The target is an F5/8 type C domain-containing protein from Scleractinia, possibly a single domain of the full protein.

Target sequence: MQSGKIRDNQLTASSHAKHFEAFKARLHGQSCWRSVQNDTGEFLEINFSSQKTYVNGISTQGDPQADNWTQQYYVAYYWGSVWKNLTQAYIEDVKIFQGNWDRTSTIIHPLEQRFYATAVRIYPLKWHGNIALRLELYSC

Starting minibinder sequence: QITLWEFIDELTEEERREFGRRVLPDAAEQDREMDRRFTREEIYRRAEEAGLTLRERVERRRA

A model of the two together, with the target as the first chain:
Amino acid sequence: MQSGKIRDNQLTASSHAKHFEAFKARLHGQSCWRSVQNDTGEFLEINFSSQKTYVNGISTQGDPQADNWTQQYYVAYYWGSVWKNLTQAYIEDVKIFQGNWDRTSTIIHPLEQRFYATAVRIYPLKWHGNIALRLELYSC
Amino acid sequence: QITLWEFIDELTEEERREFGRRVLPDAAEQDREMDRRFTREEIYRRAEEAGLTLRERVERRRA
Repeated sequence: MQSGKIRDNQLTASSHAKHFEAFKARLHGQSCWRSVQNDTGEFLEINFSSQKTYVNGISTQGDPQADNWTQQYYVAYYWGSVWKNLTQAYIEDVKIFQGNWDRTSTIIHPLEQRFYATAVRIYPLKWHGNIALRLELYSC
Repeated sequence: QITLWEFIDELTEEERREFGRRVLPDAAEQDREMDRRFTREEIYRRAEEAGLTLRERVERRRA
């Protein structure tokens, strides 16, 4: 059972700004992850260490210390030895998640398209200020 | 016409929290609405229907 708390060694990222490492992206934490650049290729990754995990929900928060938050993002997951983009139900288009609009609100997405994965990536698409995330994944 | 993202960027922190809480109460509503384009009048009316009076405050700041 893995609901509520992400461990430090499960989090990595494409890059991070000084003092904003991936492991700081725990939901309700005092800091956050920030990428080094504000670029749509940046991502935060959660790795389940080859453990098959059934993901059914995602929560995000912004930077608790300054006006930085991720407004939109998409999700990729590692399954069947490939990365796949999470799509909208009934169509092949990538699902774009509507995220945060302030520093502290928790935006919760129960997934319509649940998936198995051994790793998950969050790719920011739009943001206020700088890319910033705190994150939790929910599984059953 | 503007998207809700553009409109929300014009709000104060407290107004954003209240707008999100009252007008966009869950993920399904957010997914349907955030990138749609509205007139400001439509947005103000939707906020008022949810109990949030924004028109005068926002328009004063824009004047």

All structures and binding outcomes described here are computational predictions, and none comes from an assay.

## Design 1: W5L and D35T

Q: What happens when the starting binder receives W5L in helix 1 and D35T in a loop?

A: Predicted affinity is lower. In the parent sequence, W5 lies against the target's Q71, Q72, Q98, N100 and W101 and hydrogen-bonds to Q98, while D35 hydrogen-bonds to target Q72. The variant cannot be placed reliably on the target. Leucine is smaller than tryptophan and lacks its hydrogen-bond donor, but either edit could be responsible.

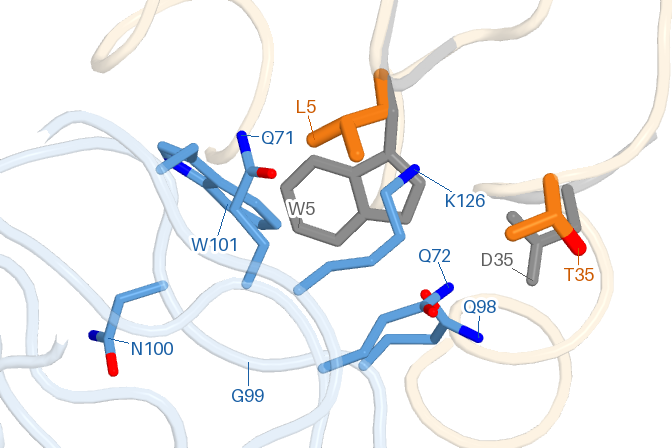
W5L and D35T laid onto the parent's pose, with old side chains gray, new ones orange, and target residues, including Q71, Q72, Q98 and W101, blue. Only one of the repeated predictions is pictured each time, with dashes for its possible hydrogen bonds; only those that persist from model to model count as bonds in the text.

## Design 2: D9N and A27T

Q: How does the binder respond to D9N in helix 1 with A27T in helix 3?

A: The pair is expected to reduce affinity. D9 hydrogen-bonds to target Q71, and A27 rests against target H109. Losing the charge may weaken the former contact, or a branched threonine may crowd the latter. With the new binding mode uncertain, the cause stays open.

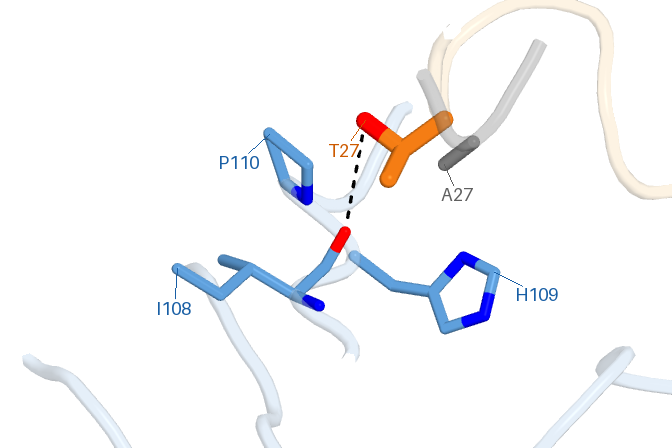
A27T beside target I108, H109 and P110.

## Design 3: D35L

Q: What does the loop edit D35L do alone?

A: This design is expected to be a weaker binder. A leucine side chain cannot make the hydrogen bond that D35 forms with target Q72, and no dependable pose emerges. That polar link probably matters, which may also account for part of design 1's result.

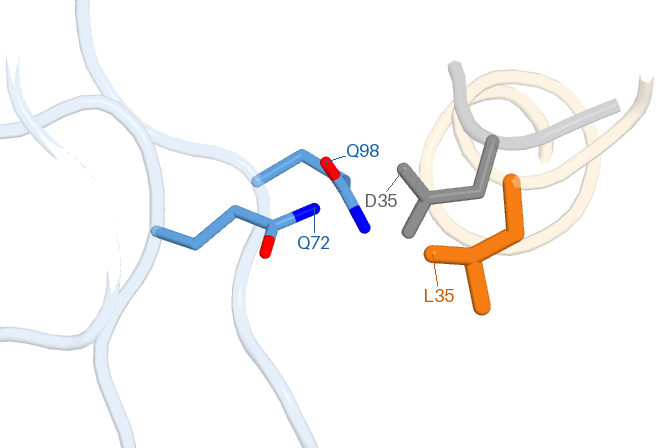
D35L laid onto the parent's pose, near target Q72 and Q98.

## Design 4: D26N

Q: What follows from D26N, in the loop just before helix 3?

A: Predicted affinity is higher. Neither the aspartate nor the asparagine keeps a consistent contact with the target, so the contacts do not explain the gain. Removing a negative charge may affect the loop's shape or the binder's overall electrostatics. D26N is carried forward in the new parent sequence.

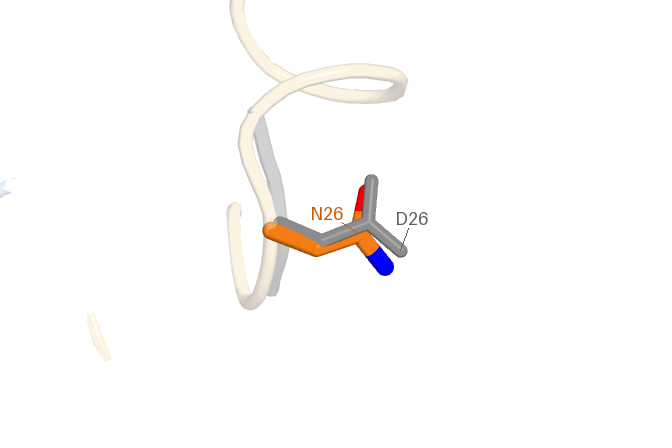
D26N, with no target residue close enough to be drawn.

## Design 5: L24K

Q: How does L24K, in the same loop, compare with the parent sequence?

A: It is expected to be a much weaker binder. L24 leans on the target's W101, a large aromatic side chain that suits nonpolar neighbors. Lysine brings a charge to that spot, plausibly a poor match, and the binder no longer has a well-defined position.

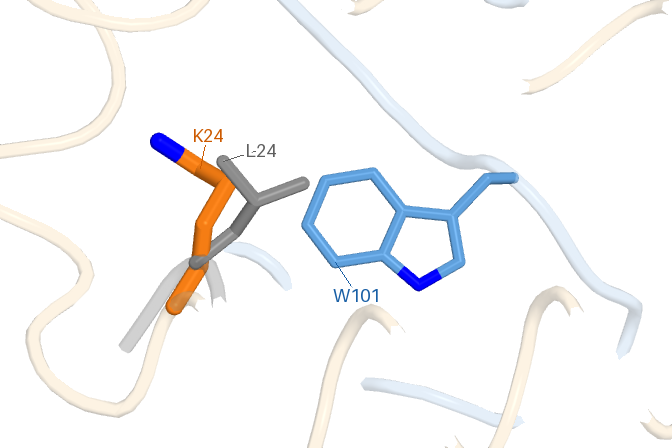
L24K next to target W101.

## Design 6: D9Y

Q: What is the effect of D9Y in helix 1?

A: It is expected to reduce affinity sharply. In the current parent sequence, D9 hydrogen-bonds to the target's Q71 and H128. Tyrosine can also form hydrogen bonds, but its hydroxyl sits at the far end of a bulky ring. No reliable complex is predicted, suggesting that this polar spot suits a short carboxylate better.

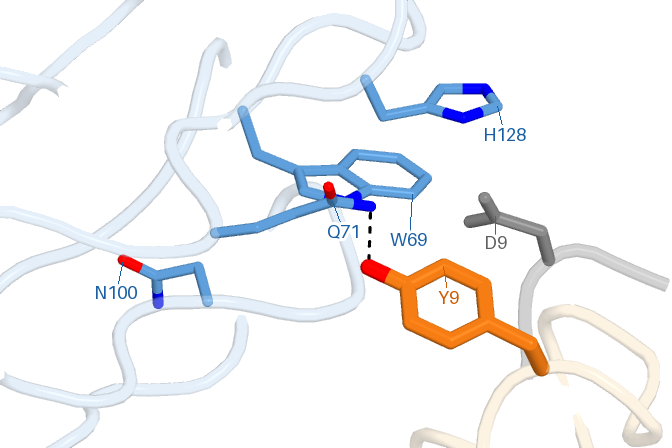
D9Y among target W69, Q71, N100 and H128.

## Design 7: E13K

Q: What comes of reversing a charge in helix 2 with E13K?

A: Predicted affinity is much lower. In the parent sequence, E13 sits near the target's negative D67, which might seem to invite a lysine. However, it also touches the positive R103, its salt-bridge partner in the starting design. The variant's placement is uncertain, and one reading is that complementing R103 matters more than avoiding D67.

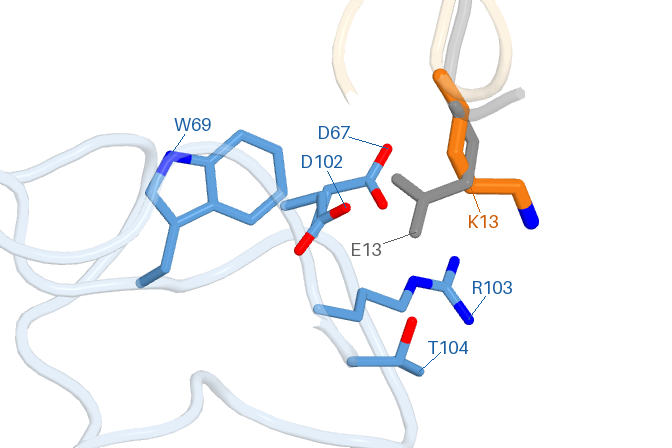
E13K near target D67, D102 and R103.

## Design 8: D9Y and T53D

Q: What if D9Y is combined with the loop edit T53D?

A: Predicted affinity is again far lower. Tyrosine replaces the aspartate that bonds to target Q71 and H128, whereas T53 has no regular partner on the target. The model finds no convincing arrangement. D9Y alone was enough for a large drop, so this says little about T53D except that it offers no rescue.

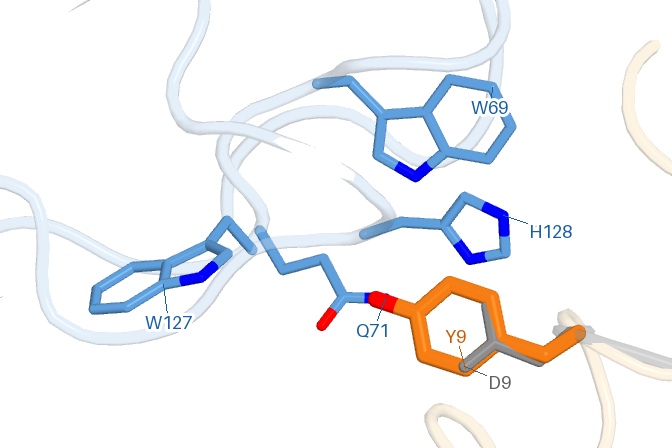
D9Y laid onto the parent's pose, near target W69, Q71, W127 and H128.

## Design 9: E13L

Q: How does an uncharged residue fare in helix 2, with E13L?

A: The result is expected to be a far weaker binder. Leucine would remove any repulsion from target D67, but also any attraction to target R103, and the pose becomes unreliable. Together with E13K, this suggests that the glutamate is useful despite its acidic neighbor.

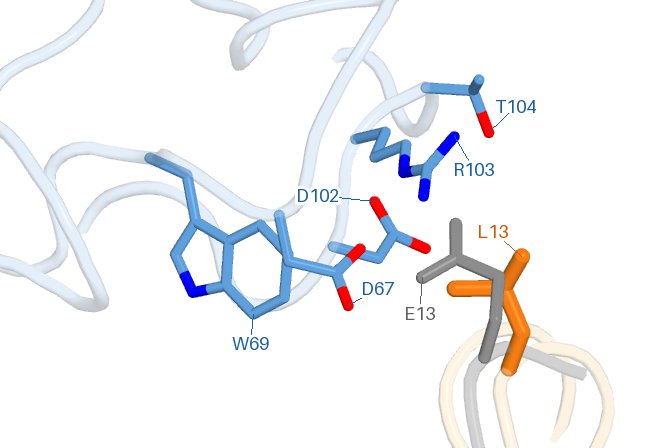
E13L near target D67, D102 and R103.

## Design 10: D31Q

Q: What does D31Q in helix 3 do?

A: This edit is expected to reduce affinity greatly. D31 forms a salt bridge with the target's K95. Glutamine is polar but longer and neutral, so it cannot supply that charge pairing. The binder's position becomes doubtful, which points to the salt bridge as an anchor.

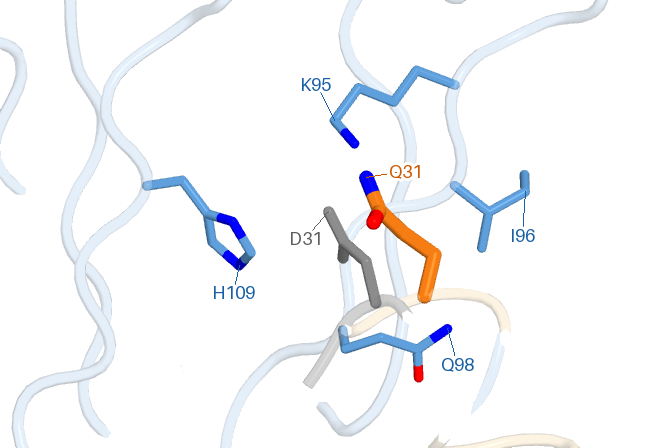
D31Q laid onto the parent's pose, near target K95, I96, Q98 and H109.

## Design 11: L24I and D35H

Q: How do the loop edits L24I and D35H perform together?

A: Predicted affinity is much lower. L24 touches target W101, and D35 hydrogen-bonds to target Q72 and Q98. Isoleucine stays nonpolar but branches closer to the backbone, while histidine replaces a compact carboxylate with a ring. Either could upset the fit, and no trustworthy pose is available to separate them.

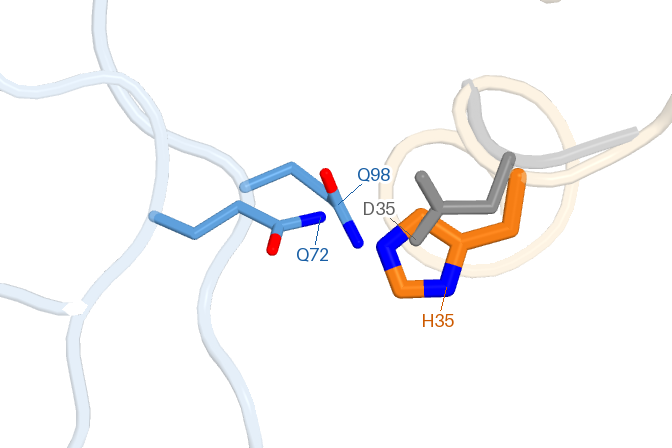
D35H laid onto the parent's pose, near target Q72 and Q98.

## Design 12: L24Q

Q: What about the neutral, polar loop edit L24Q?

A: It is expected to be a much weaker binder, with no settled placement. Glutamine puts an amide where leucine met target W101. Since it carries no charge, charge alone cannot explain the losses at this position. Leucine's nonpolar surface, and perhaps its particular shape, seems to matter.

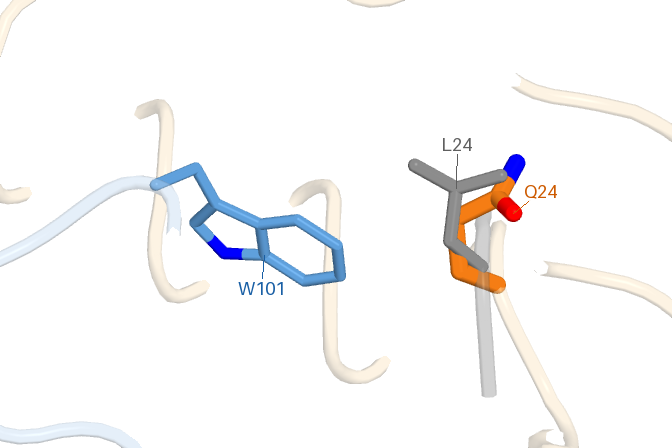
L24Q next to target W101.

## Design 13: Q1G and Q30L

Q: What results from Q1G at the N-terminus and Q30L in helix 3?

A: The pair is expected to enhance affinity. Position 1 makes no lasting target contact before or after. Q30 touched target W101, and L30 covers both W101 and Q98, plausibly a better nonpolar fit. Binder R16 also gains a hydrogen bond to W101 involving the backbone.

In exchange, binder D9 loses its bond to target H128, and binder E13 and M34 come away from target R103 and W101, respectively. Q30L is the likelier contributor, though neither edit is tested alone. Both enter the parent sequence.

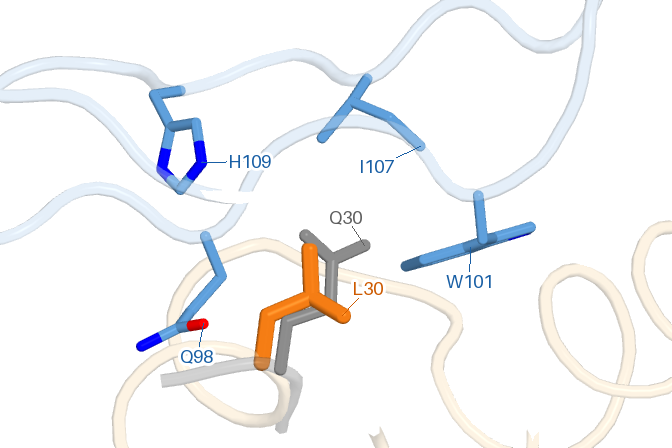
Q30L among target Q98, W101, I107 and H109.

## Design 14: R16Q and A27P

Q: How does the binder fare with R16Q in helix 2 and A27P in helix 3?

A: Predicted affinity is far lower. R16 lies against target W69 and W101 and hydrogen-bonds to the W101 backbone, while A27 meets target H109. Glutamine lacks arginine's reach and its flat, charged tip, which suits aromatic rings, and proline may distort the helix. The complex is poorly defined, and either edit could be the cause.

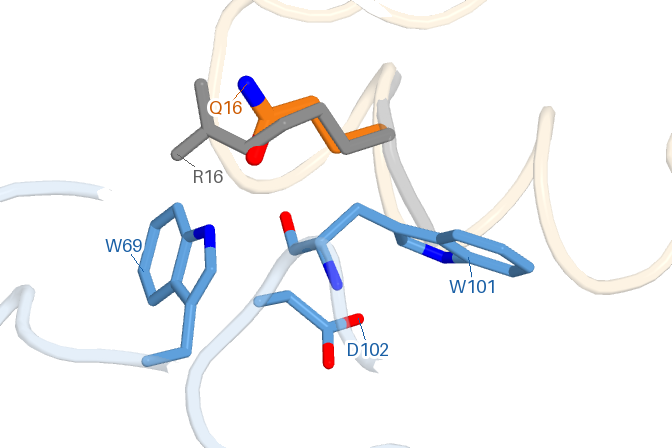
R16Q laid onto the parent's pose, near target W69, W101 and D102.

## Design 15: F38M

Q: What does the loop edit F38M change?

A: It is expected to reduce affinity substantially. Neither residue engages the target consistently, so the interface contacts offer no explanation. The phenylalanine may support the binder's own fold in a way that flexible methionine cannot.

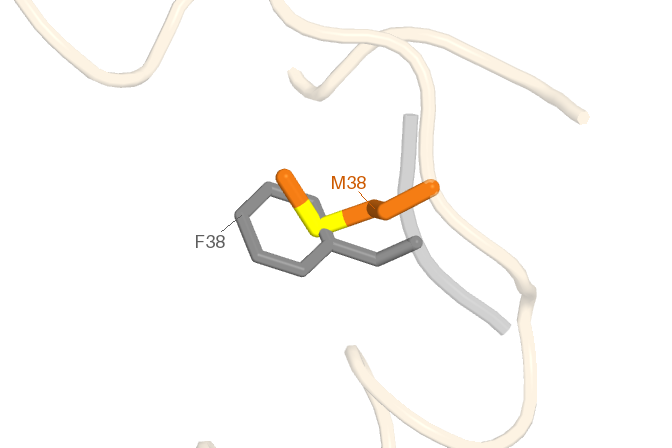
F38M, with no target residue close enough to be drawn.

## Design 16: L30A

Q: What happens when L30A shortens a side chain in helix 3?

A: This design is expected to be a far weaker binder. L30 rests on target Q98 and W101, which alanine's lone methyl group probably cannot reach, and the binder is no longer placed with confidence. The result supports a need for nonpolar bulk here.

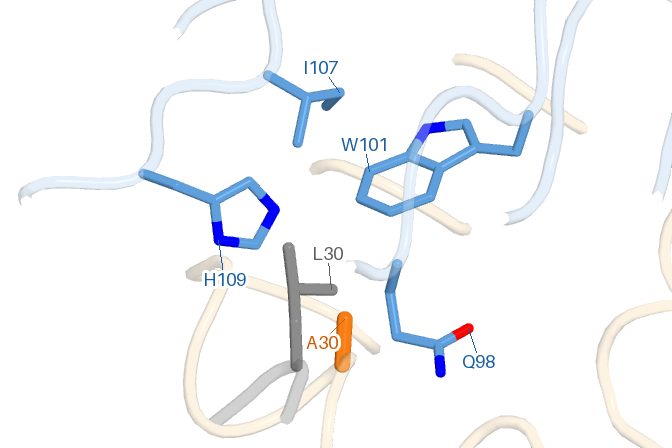
L30A among target Q98, W101, I107 and H109.

## Design 17: D9N and M34R

Q: What is the outcome of D9N in helix 1 with M34R in helix 3?

A: Predicted affinity is much lower. D9 now only grazes target Q71 and H128, while M34 lies against target Q98. Arginine would put a long, charged side chain in methionine's place, possibly disrupting that packing. Still, there is no dependable structure, and D9N also appeared in an earlier loss, so neither edit can be singled out.

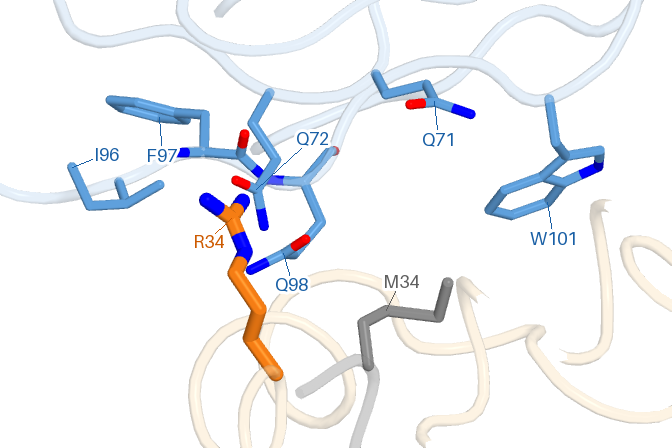
M34R laid onto the parent's pose, near target Q72, Q98 and W101.

## Design 18: A27M and D31Q

Q: How do A27M and D31Q, both in helix 3, work together?

A: They are expected to reduce affinity steeply, and they leave the binding mode unresolved. D31Q gives up the salt bridge to target K95, and it caused a large loss by itself in an earlier parent sequence. Methionine might also crowd target H109, where A27 sits, but that effect is not isolated.

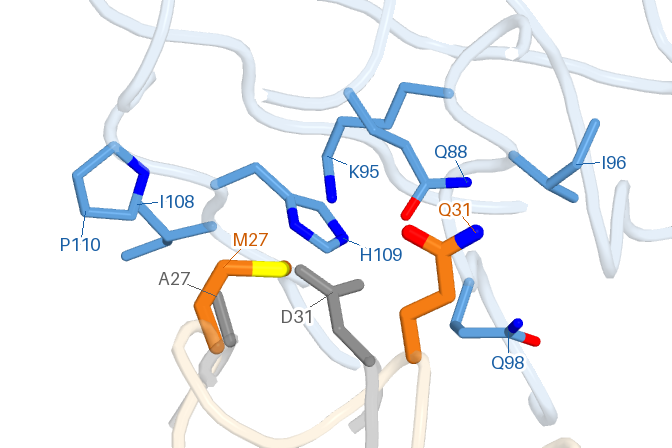
D31Q and A27M laid onto the parent's pose, near target K95, H109 and P110.

## Design 19: I8F

Q: What does I8F in helix 1 bring?

A: It is expected to enhance affinity. Both side chains contact target W101, but phenylalanine offers a broad aromatic face that probably fits the tryptophan better. The surrounding contacts shift too: binder M34 returns to W101 and E13 meets target D102, while binder L24 leaves W101 and W5 stops packing against target Q98, though its hydrogen bond remains. I8F is kept.

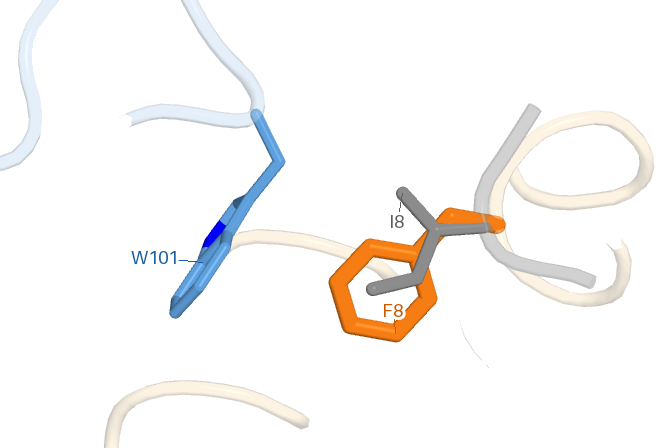
I8F next to target W101.

## What the target wants

Design 19 is the best overall, carrying Q1G, I8F, D26N and Q30L. Its modelled interface is confident, and its predicted affinity is much higher than that of the starting design.

Final sequence: GITLWEFFDELTEEERREFGRRVLPNAAELDREMDRRFTREEIYRRAEEAGLTLRERVERRRA

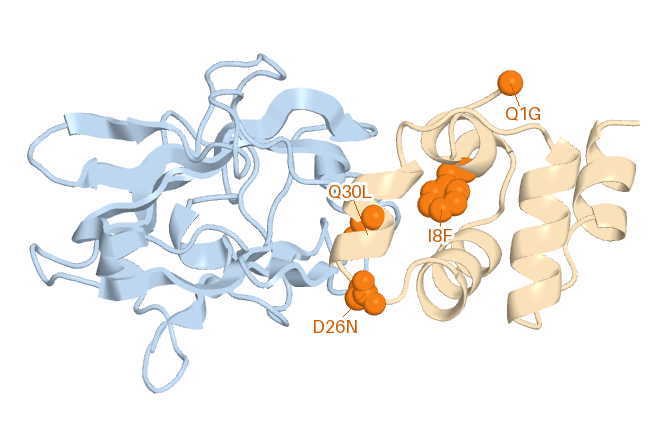
The final complex, with the target pale blue, the binder pale orange and the side chains that differ from the start as orange spheres.

The predictions favor enclosing the target's W101 with large, mostly nonpolar side chains: the binder's W5, F8, L30 and M34. Binder R16 adds packing against target W69 and W101 and a hydrogen bond to the W101 backbone, while the small A27 sits against target H109. The cases for W5, R16, A27 and M34 rest on contacts and paired edits, so they are less certain.

Around this center, the predictions favor acidic binder residues: D31 for the salt bridge to target K95, D35 for hydrogen bonds to target Q72 and Q98, and E13, even though it ends up near the target's acidic D67 and D102. They also favor N26 and F38, which have no consistent target contact, and support keeping D9 and L24 on the evidence of earlier parent sequences.

The changes they disfavor are removing the negative charge at binder positions 13, 31 or 35, placing a bulky ring at 9, making 24 polar, shrinking 30, and replacing the phenylalanine at 38 with methionine.